Reshaping a nanobody against a DUF6616 family protein

The target is a DUF6616 family protein from an unclassified Methylobacterium: MSHYLIELYTAKPAWLALSQDEREHFLSAIDSAMPLLSKAGVEPMTFGRVDPSQRHPASHSFYAVWRCRDEAALEALVSGIAQSGWHDHFDTINACGEGVGLIDHLSQLGDLA

The starting nanobody, numbered sequentially along its chain, is: QVKLQQSGGGLVQPGGSLRLSCAASESIANAFAVGWYRQAPGNQRELVATILIGGLEIYADSVKGRFTISRDNAKNTVYLQMNNLEPGDTAVYYCNLFGRKGPYTLVNYWGQGTQVTVSS

A model of the two together, with the target as the first chain:
């Protein structure tokens, strides 16, 4: 069963204070980790800017969607992001867990106590 | 600066076993990955086995079921138990730690290399 990580994030003052070289080094380090994460079953799905004009918008600036082969791959991704220093530079909230289809999800909602 | 000191290795007959050790000068508990690569003459360095942060173990297909990676965080040491060795396992084995250097950088640290030779 695939697992997913959804991140919403906004740059912190600490990120905005970095030089272009420092930002490039940090972002390059993320890129260098991707081959090993891919072997672990982590797939970067899509990334983008939050559209603030939609109803009920998140207050964060960006989103990321990751697909993981299983729970172990999800843990490697979440722990790896934390270890990278990402949260020192980006104010981030996560949603993660096992994916299900829409029909099964509607049953989950209907069964709430 | 992380330093990686390897030990173990040597000459062994096919079907034999060896255990490699790698002691790190700093904690390995929060490394993004700690593990082993190998390089035979004329080939590129290839992954053998690694433990990711979070505990996931990754093995090359060619060693699955024969090799076991483990670590002892209290001793900052990673181990590779190699069983049922084959001539194709002959290579220099390198300990690897992939981790942070300062607030902006992930780097690979490498051990000095240990020769493993599987020959009758």
């Amino acid at each position: 069963m695939s697992h997913y990580l959804i991140e919403l994030y906004t740059a912190k003052p600490a990120w905005l204070a970095l030089s272009q070289d420092e930002r490039e080094h940090f972002l390059s380090a993320i890129d260098s980790a991707m081959p090993l994460l891919s072997k672990a079953g982590v797939e970067p799905m899509t990334f983008g800017r939050v559209d603030p004009s939609q109803r009920h918008p998140a207050s964060h600036s960006f989103y990321a969607v990751w697909r993981c082969r299983d729970e172990a791959a999800l843990e490697a991704l979440v722990s790896g992001i934390a270890q990278s220093g990402w949260h020192d530079h980006f104010d981030t909230i996560n949603a993660c867990g096992e994916g299900v289809g829409l029909i099964d999800h509607l049953s989950q909602l209907g069964d709430l106590a | 600066q992380v330093k990686l000191q390897q030990s173990g290795g040597g000459l062994v007959q096919p079907g034999g076993s060896l255990r490699l050790s790698c002691a790190a000068s700093e904690s390995i508990a929060n490394a993004f990955a700690v593990g082993w690569y190998r390089q035979a003459p004329g080939n590129q360095r290839e992954l053998v086995a690694t433990i990711l942060i979070g505990g996931l173990e990754i093995y090359a297909d060619s060693v699955k079921g024969r090799f076991t990676i483990s670590r002892d965080n209290a001793k900052n040491t990673v181990y590779l138990q190699m069983n049922n060795l084959e001539p194709g396992d002959t290579a220099v084995y390198y300990c690897n730690l992939f981790g942070r250097k300062g607030p902006y950088t992930l780097v690979n640290y490498w051990g000095q290399g240990t020769q493993v030779t599987v020959s009758s």

All structures and binding outcomes here are computed predictions, and none has been measured in an assay.

The first round makes two swaps in the binder, F32R in CDR1 and Y104E in CDR3. Phe32 rests on the target's Ala33, Leu37 and Gly80, and Tyr104 lies against its Leu18 and Glu22. With these swaps, the predicted association seems to deteriorate sharply, and the starting design remains the baseline. The variant has no reliable pose. Arginine in a nonpolar patch and glutamate beside the target's Glu22 are both plausible culprits.

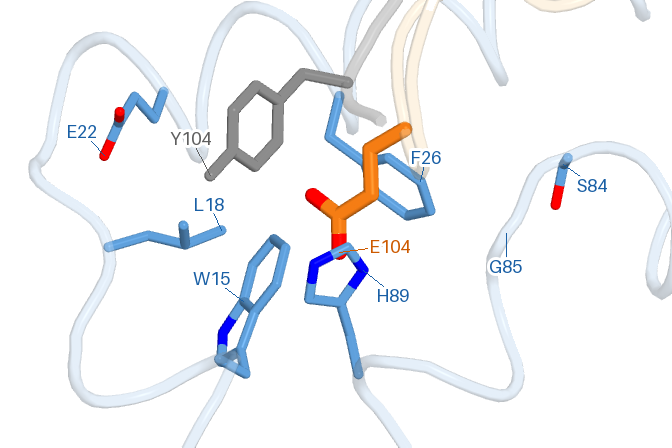
Y104E is overlaid on the earlier pose near the target's Leu18, Glu22 and Phe26, with the old side chain gray, the new one orange and target residues blue. Throughout, dashed lines are the polar contacts of just the one model drawn; the text follows the consensus of the predictions, so the two can differ.

Next is I58L in CDR2, where the isoleucine touches the target's Lys39 and Ala40. This swap presumably makes the binder superior to the baseline in predicted binding, and it is carried forward. Leucine keeps the same partners, while the binder's Asn30 loses a backbone hydrogen bond to target Gln83 and its Arg100 stops packing on target Ser84. The contacts don't explain the gain, though branching farther from the backbone may fit better.

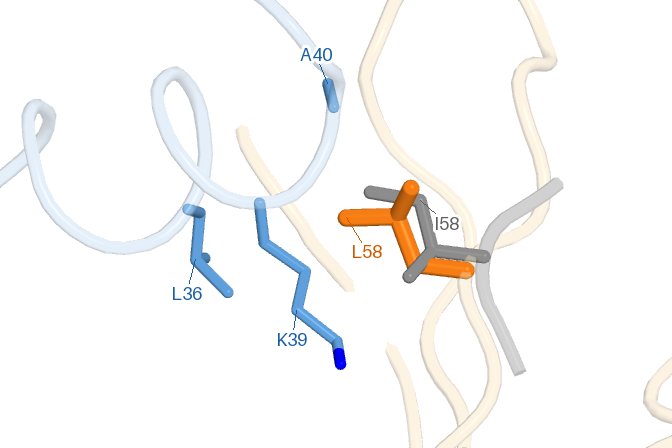
I58L is shown with the target's Leu36, Lys39 and Ala40.

Round three pairs N30D in CDR1 with P103K in CDR3. Asn30 now only grazes the target's Gln83, as Pro103 does its Phe26. Computed affinity holds about steady, and neither swap is kept. Asp30 is just as peripheral, and Lys103 finds no lasting partner, so both charges probably stay in solvent.

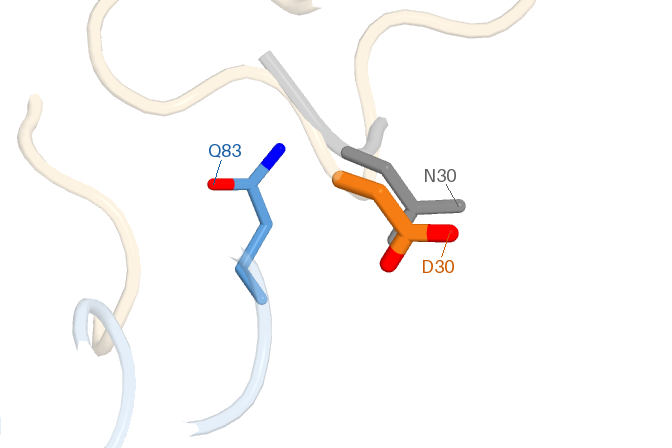
N30D is shown beside the target's Gln83.

L52Q and L56I both alter CDR2, where Leu52 sits on the target's Leu36 and Leu56 on its Ala40 and Ala72. The modelled association seems to weaken greatly, so the baseline stands. No trustworthy pose emerges. A polar amide against a leucine is a likely liability, although the changed branching at 56 could also contribute.

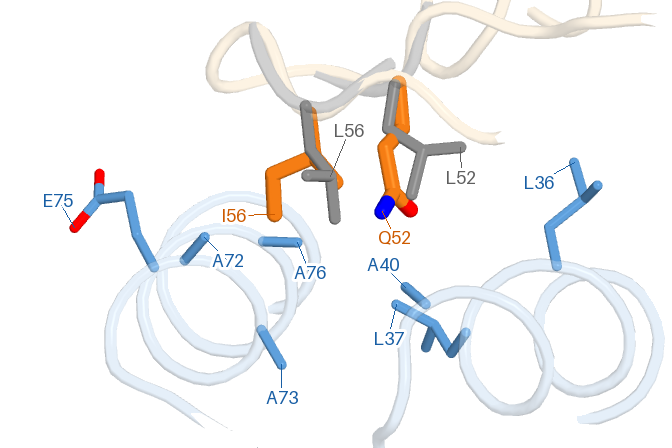
L52Q and L56I are overlaid on the earlier pose, near the target's Leu36, Ala40 and Ala72.

Round five combines N30F with F98Y in CDR3. Asn30 hardly reaches the target's Gln83, whereas Phe98 lies on its Ser32 and Ala33. In predicted binding, the pair leaves the binder far inferior to the baseline and is dropped. Phe30 makes a backbone hydrogen bond to Gln83, and Tyr98 trades the old packing for a hydrogen bond to the backbone of target Ala29. The binder's Tyr104 also loses its packing and backbone bond with target Phe26. The new bonds may not repay the lost packing.

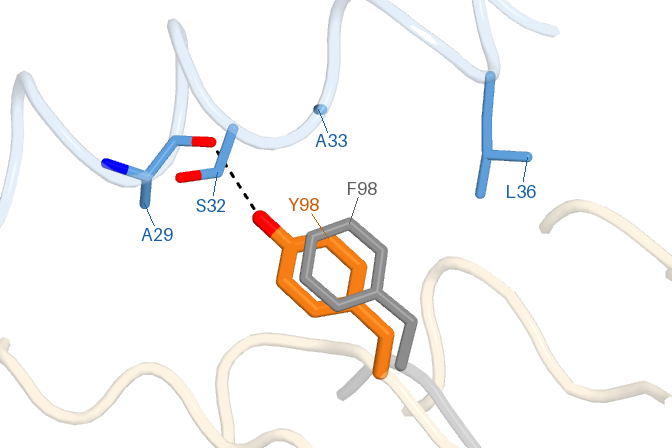
F98Y is shown with the target's Ala29, Ser32, Ala33 and Leu36.

Then come L52Y and R100Y. Leu52 contacts the target's Leu36, and Arg100, in CDR3, hydrogen-bonds to the backbone of its Gln83 and Ser84. Predicted affinity falls, and the swaps are set aside. Tyr52 both packs and hydrogen-bonds at target Leu36 and Ala40, while Tyr100 merely leans on Arg100's former partners. The binder's framework Leu47 lets go of target Lys39, and its Leu58 of Ala40. Crowding at 52 and lost hydrogen bonding at 100 could each be responsible.

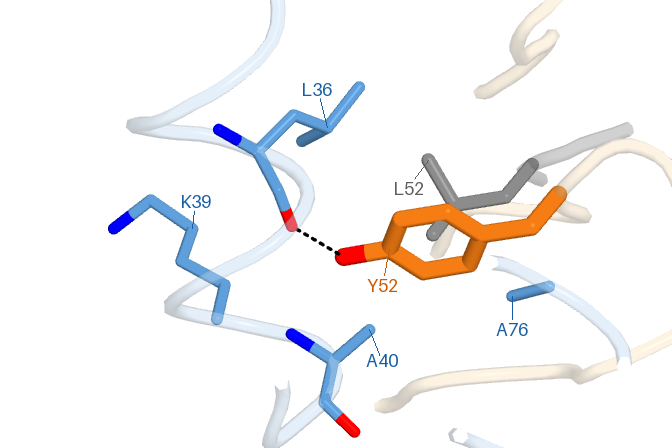
L52Y is shown among the target's Leu36, Lys39, Ala40 and Ala76.

Round seven tries L56M and R100N, replacing the leucine on the target's Ala40 and Ala72 and the arginine bonded to its Gln83 and Ser84 backbone. The computed association seems to hold, and the baseline is unchanged. Met56 keeps both alanines and adds target Ala73, while Asn100 retains the bond to Gln83. Each replacement apparently preserves enough of the old chemistry, flexible and nonpolar at 56, hydrogen-bonding at 100.

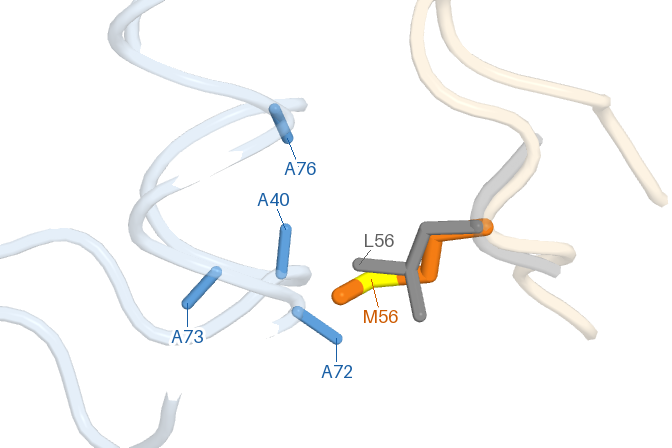
L56M is shown with the target's Ala40, Ala72, Ala73 and Ala76.

P103R alone replaces the proline that brushes the target's Phe26. It presumably leaves the binder on par with the baseline in modelled binding, and is not adopted. Like lysine before it, arginine makes no persistent contact, which suggests that this side chain points away from the target.

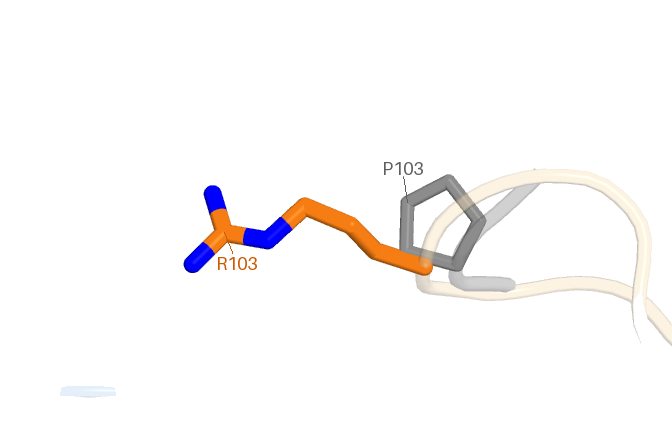
P103R is shown with no target residue near enough to draw.

Round nine joins G54A in CDR2 with Y104G. Gly54 only skims the target's Ser79, while Tyr104 spreads over its Leu18, Glu22, His25 and Phe26 and forms a backbone hydrogen bond with Phe26. Predicted affinity rises, and both swaps enter the baseline. Ala54 now touches target Glu75, and Gly104 has no stable contact. The binder gains backbone hydrogen bonds from Tyr59 to target Lys39 and from Asn30 to target Gln83. The tyrosine's broad footprint is thus dispensable here. A freer CDR3 may let the binder settle better, or the added methyl may help, and this round can't separate the two.

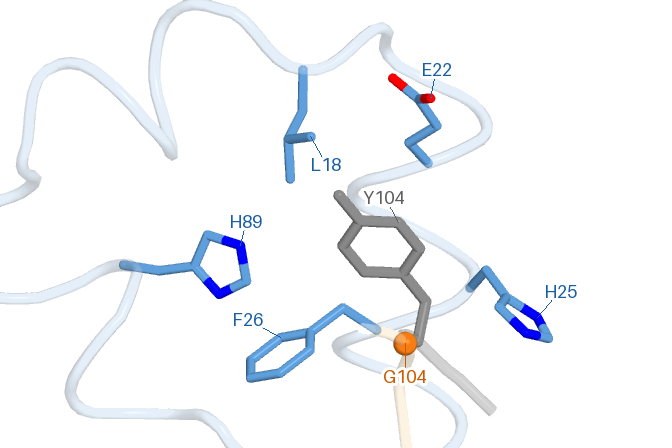
Y104G is shown with the target's Leu18, Glu22, His25 and Phe26.

P103R returns on this new baseline, where Pro103 has no regular partner. The predicted association again seems to hold, and the proline stays. Arg103 just reaches the target's Asp88, and the binder's Thr105 gains a hydrogen bond to target His25. Such a glancing encounter between charges is probably too exposed to matter.

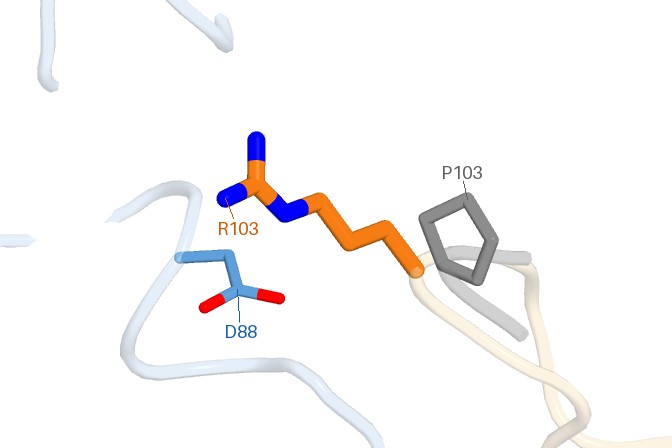
P103R is shown near the target's Asp88.

Round eleven makes I53V in CDR2 and T105P in CDR3. Ile53 lies against the target's Ser79 and Gln83, and Thr105 against its His25 and Phe26. Together they presumably make the binder superior in computed binding, and they become part of the baseline. Both new residues keep the old partners, and the binder's Asn30 exchanges its bond to Gln83 for packing. The contacts offer little explanation, but valine may fit more snugly, or proline may steady the loop.

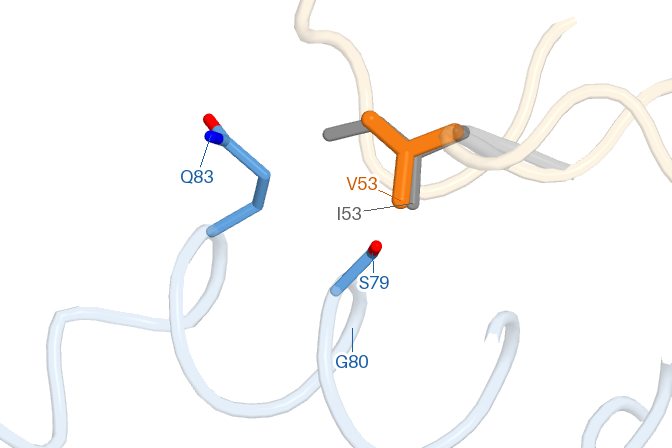
I53V is shown with the target's Ser79, Gly80 and Gln83.

L58P and P103L follow. Leu58 by now covers the target's Leu36, Lys39 and Ala40, while Pro103 remains unengaged. Modelled affinity falls steeply, and both are discarded. Pro58 retains only Lys39, Leu103 scarcely meets target Asp88, and the binder's Leu47 and Tyr59 lose their hold on Lys39. Since 103 has tolerated other swaps, the likelier cause is Pro58, which is shorter and could distort its strand.

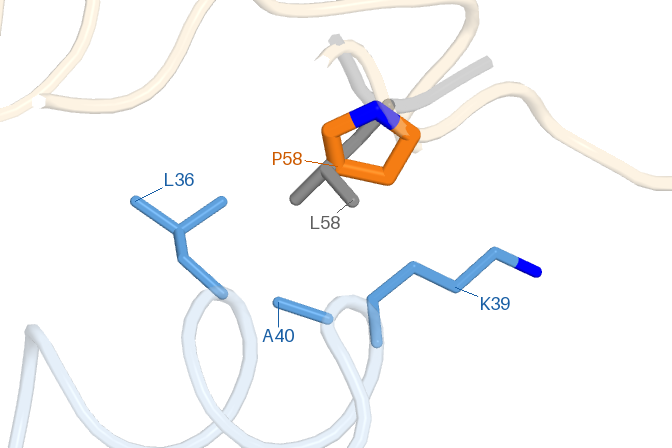
L58P is shown with the target's Leu36, Lys39 and Ala40.

Round thirteen is P105A alone, removing the ring that sits on the target's His25 and Phe26. The predicted association seems to hold, and the baseline keeps its proline. Ala105 touches only Phe26, and the binder's Phe98 slips off target Ser32. A small nonpolar side chain appears sufficient, which argues against proline's rigidity being essential.

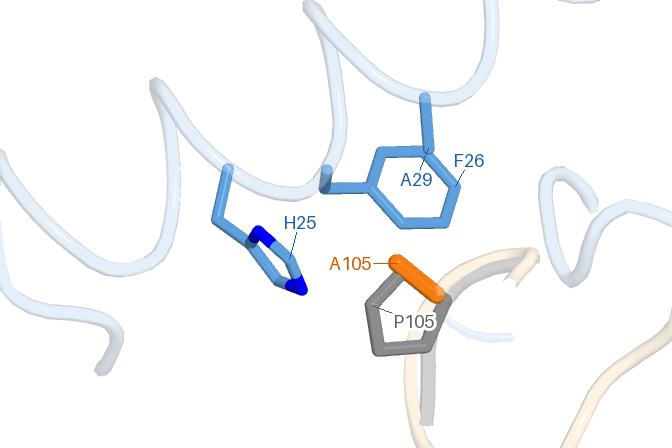
P105A is shown with the target's His25, Phe26 and Ala29.

L52R and L58A replace two leucines that share the target's Leu36, with Leu58 also covering its Lys39 and Ala40. The resulting binder is predicted to be far inferior, and the baseline stays. It has no dependable pose to inspect. Presumably a charge at 52, a gap at 58, or both spoil the nonpolar cover over this helix.

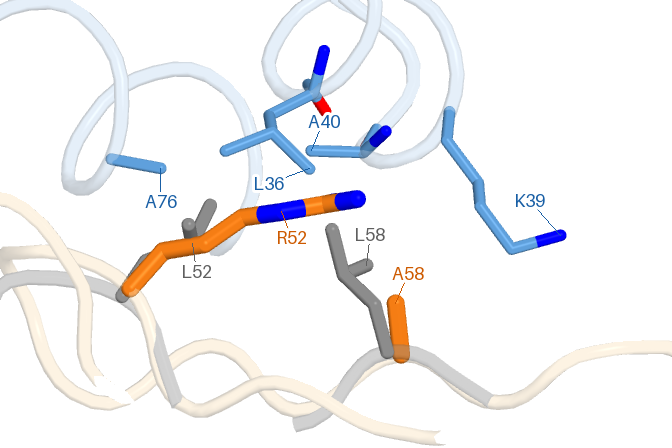
L52R and L58A are overlaid on the earlier pose, near the target's Leu36, Lys39 and Ala40.

Round fifteen brings L56Y and P105Q. Leu56 currently touches the target's Ala40, and Pro105 its His25 and Phe26. Computed affinity drops sharply, so neither is retained. Tyr56 adds target Ala72 and a hydrogen bond to target Arg69, but Gln105 barely reaches Phe26. The binder's Tyr59 loses its bond to target Lys39, and its Arg100 comes off target Ser84 and Gly85. The larger side chains may shift the whole binder, at a cost exceeding the local gains.

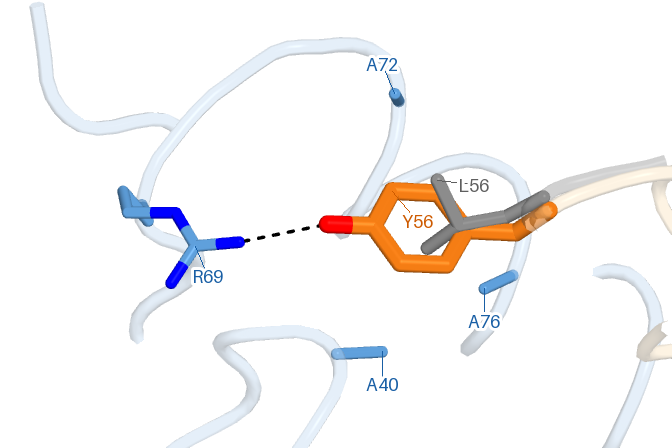
L56Y is shown with the target's Ala40, Arg69, Ala72 and Ala76.

R100Y is now tested by itself. In this baseline, Arg100 lies along the target's Ser84 and Gly85 and forms a salt bridge with its Asp88. The modelled association seems to deteriorate, and arginine stays. Tyr100 packs against target Gln83 and Ser84 without the salt bridge, while the binder's Phe32 leaves target Gly80 and its Val53 leaves Gln83. Since asparagine was tolerated earlier, this site probably favors a slim polar side chain over a ring, without strictly requiring charge.

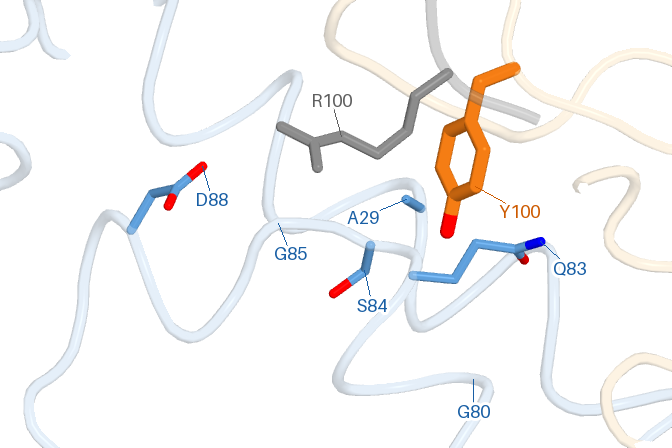
R100Y is shown with the target's Gln83, Ser84, Gly85 and Asp88.

Round seventeen pairs F32M with P105N. Phe32 spans the target's Ala33, Leu37 and Gly80, and Pro105 meets its His25 and Phe26. These swaps presumably make the binder inferior in predicted binding, and they are left behind. Met32 keeps Gly80 but turns toward target Gln83 and Ser84, Asn105 keeps only His25, and the binder's Leu52 loses target Leu36. Methionine may bridge the helices less well than a flat ring, though the polar residue at 105 could share the blame.

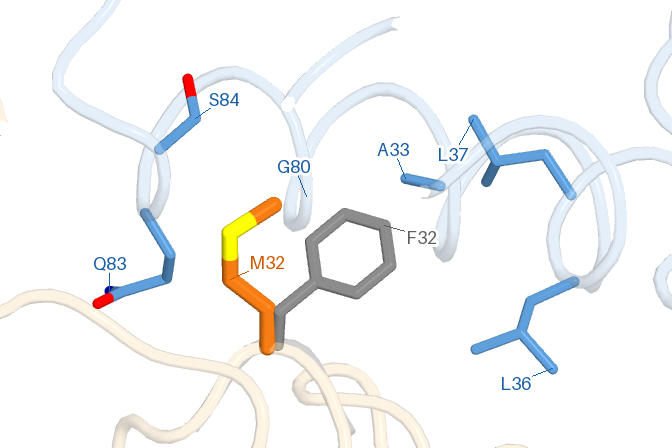
F32M is shown with the target's Ala33, Leu37, Gly80, Gln83 and Ser84.

L58F and R100L change the leucine over the target's Leu36, Lys39 and Ala40 and the arginine that meets its Ser84, Gly85 and Asp88. Predicted affinity falls a long way, and the baseline stands. Phe58 holds only Lys39 and Leu100 only Ser84, and the binder's Tyr59 loses its bond to Lys39. The ring may be too bulky for 58, and leucine cannot replace arginine's polar interactions.

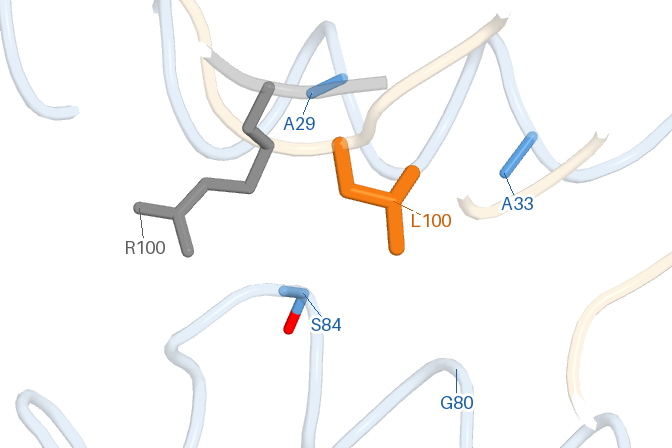
R100L is shown near the target's Gly80 and Ser84, with the old binder overlaid on the new pose.

Round nineteen makes F32L and L56K, where Phe32 contacts the target's Ala33, Leu37 and Gly80, and Leu56 its Ala40. The computed association seems to worsen, and the swaps are not taken up. Leu32 reaches only Gly80. Lys56 still touches Ala40 but brings its positive charge close to target Arg69. Reduced coverage and charge repulsion are both reasonable explanations.

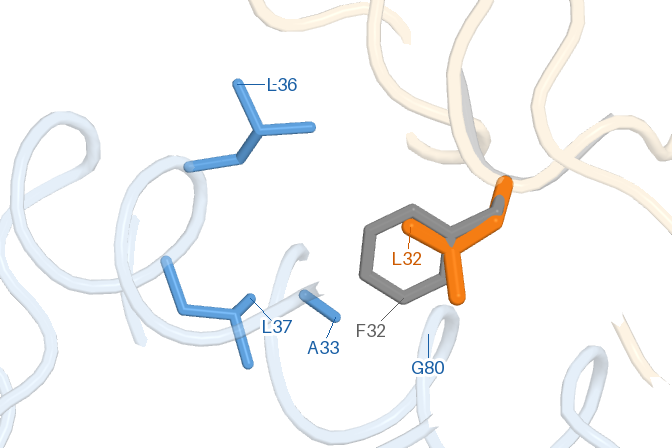
F32L is shown with the target's Ala33, Leu36, Leu37 and Gly80.

The best design overall is the baseline from round eleven, carrying I53V, G54A, I58L, Y104G and T105P. It has a confidently modelled interface and is predicted to bind far better than the start.

Its sequence is: QVKLQQSGGGLVQPGGSLRLSCAASESIANAFAVGWYRQAPGNQRELVATILVAGLELYADSVKGRFTISRDNAKNTVYLQMNNLEPGDTAVYYCNLFGRKGPGPLVNYWGQGTQVTVSS

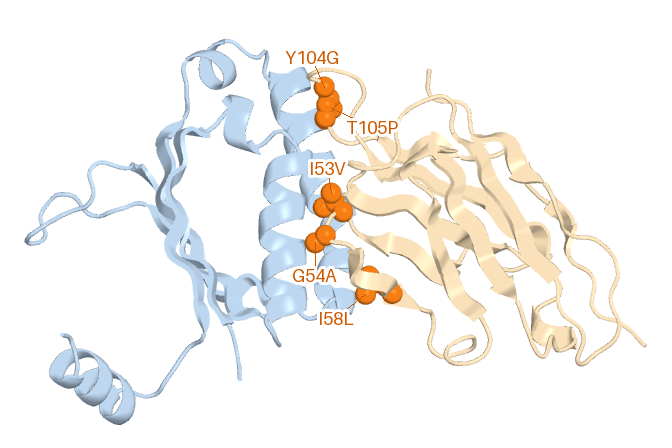
The whole final complex is shown with the target pale blue, the binder pale orange and the side chains that differ from the start as orange spheres.

The predictions favor a binder that covers this target's helices with closely fitted nonpolar side chains. At the center, binder Phe32 spans target Ala33, Leu37 and Gly80, and binder Phe98 lies on target Ser32 and Ala33. Binder leucines at 52 and 58 cover target Leu36 through Ala40, with Leu47 and Tyr59 helping to hold Lys39. Every variant that replaces one of these phenylalanines or the leucine at 52 or 58 scores lower in predicted binding, though always alongside another swap. Only leucine over isoleucine at 58 is an isolated gain.

Around that core, the predictions favor leucine or methionine at binder position 56 and small residues at 53, 54 and 104. At 105 they accept proline or alanine against target Phe26. Position 100 suits a hydrogen-bonding side chain near target Gln83 to Asp88, with arginine able to add a salt bridge, while 103 tolerates positive charge without profiting from it. The things to avoid appear to be charged or polar groups in the nonpolar center, extra bulk in CDR2, positive charge beside target Arg69, and tyrosine or leucine at 100. Extra contacts alone are a poor guide, since several variants gain hydrogen bonds and are still predicted to bind worse.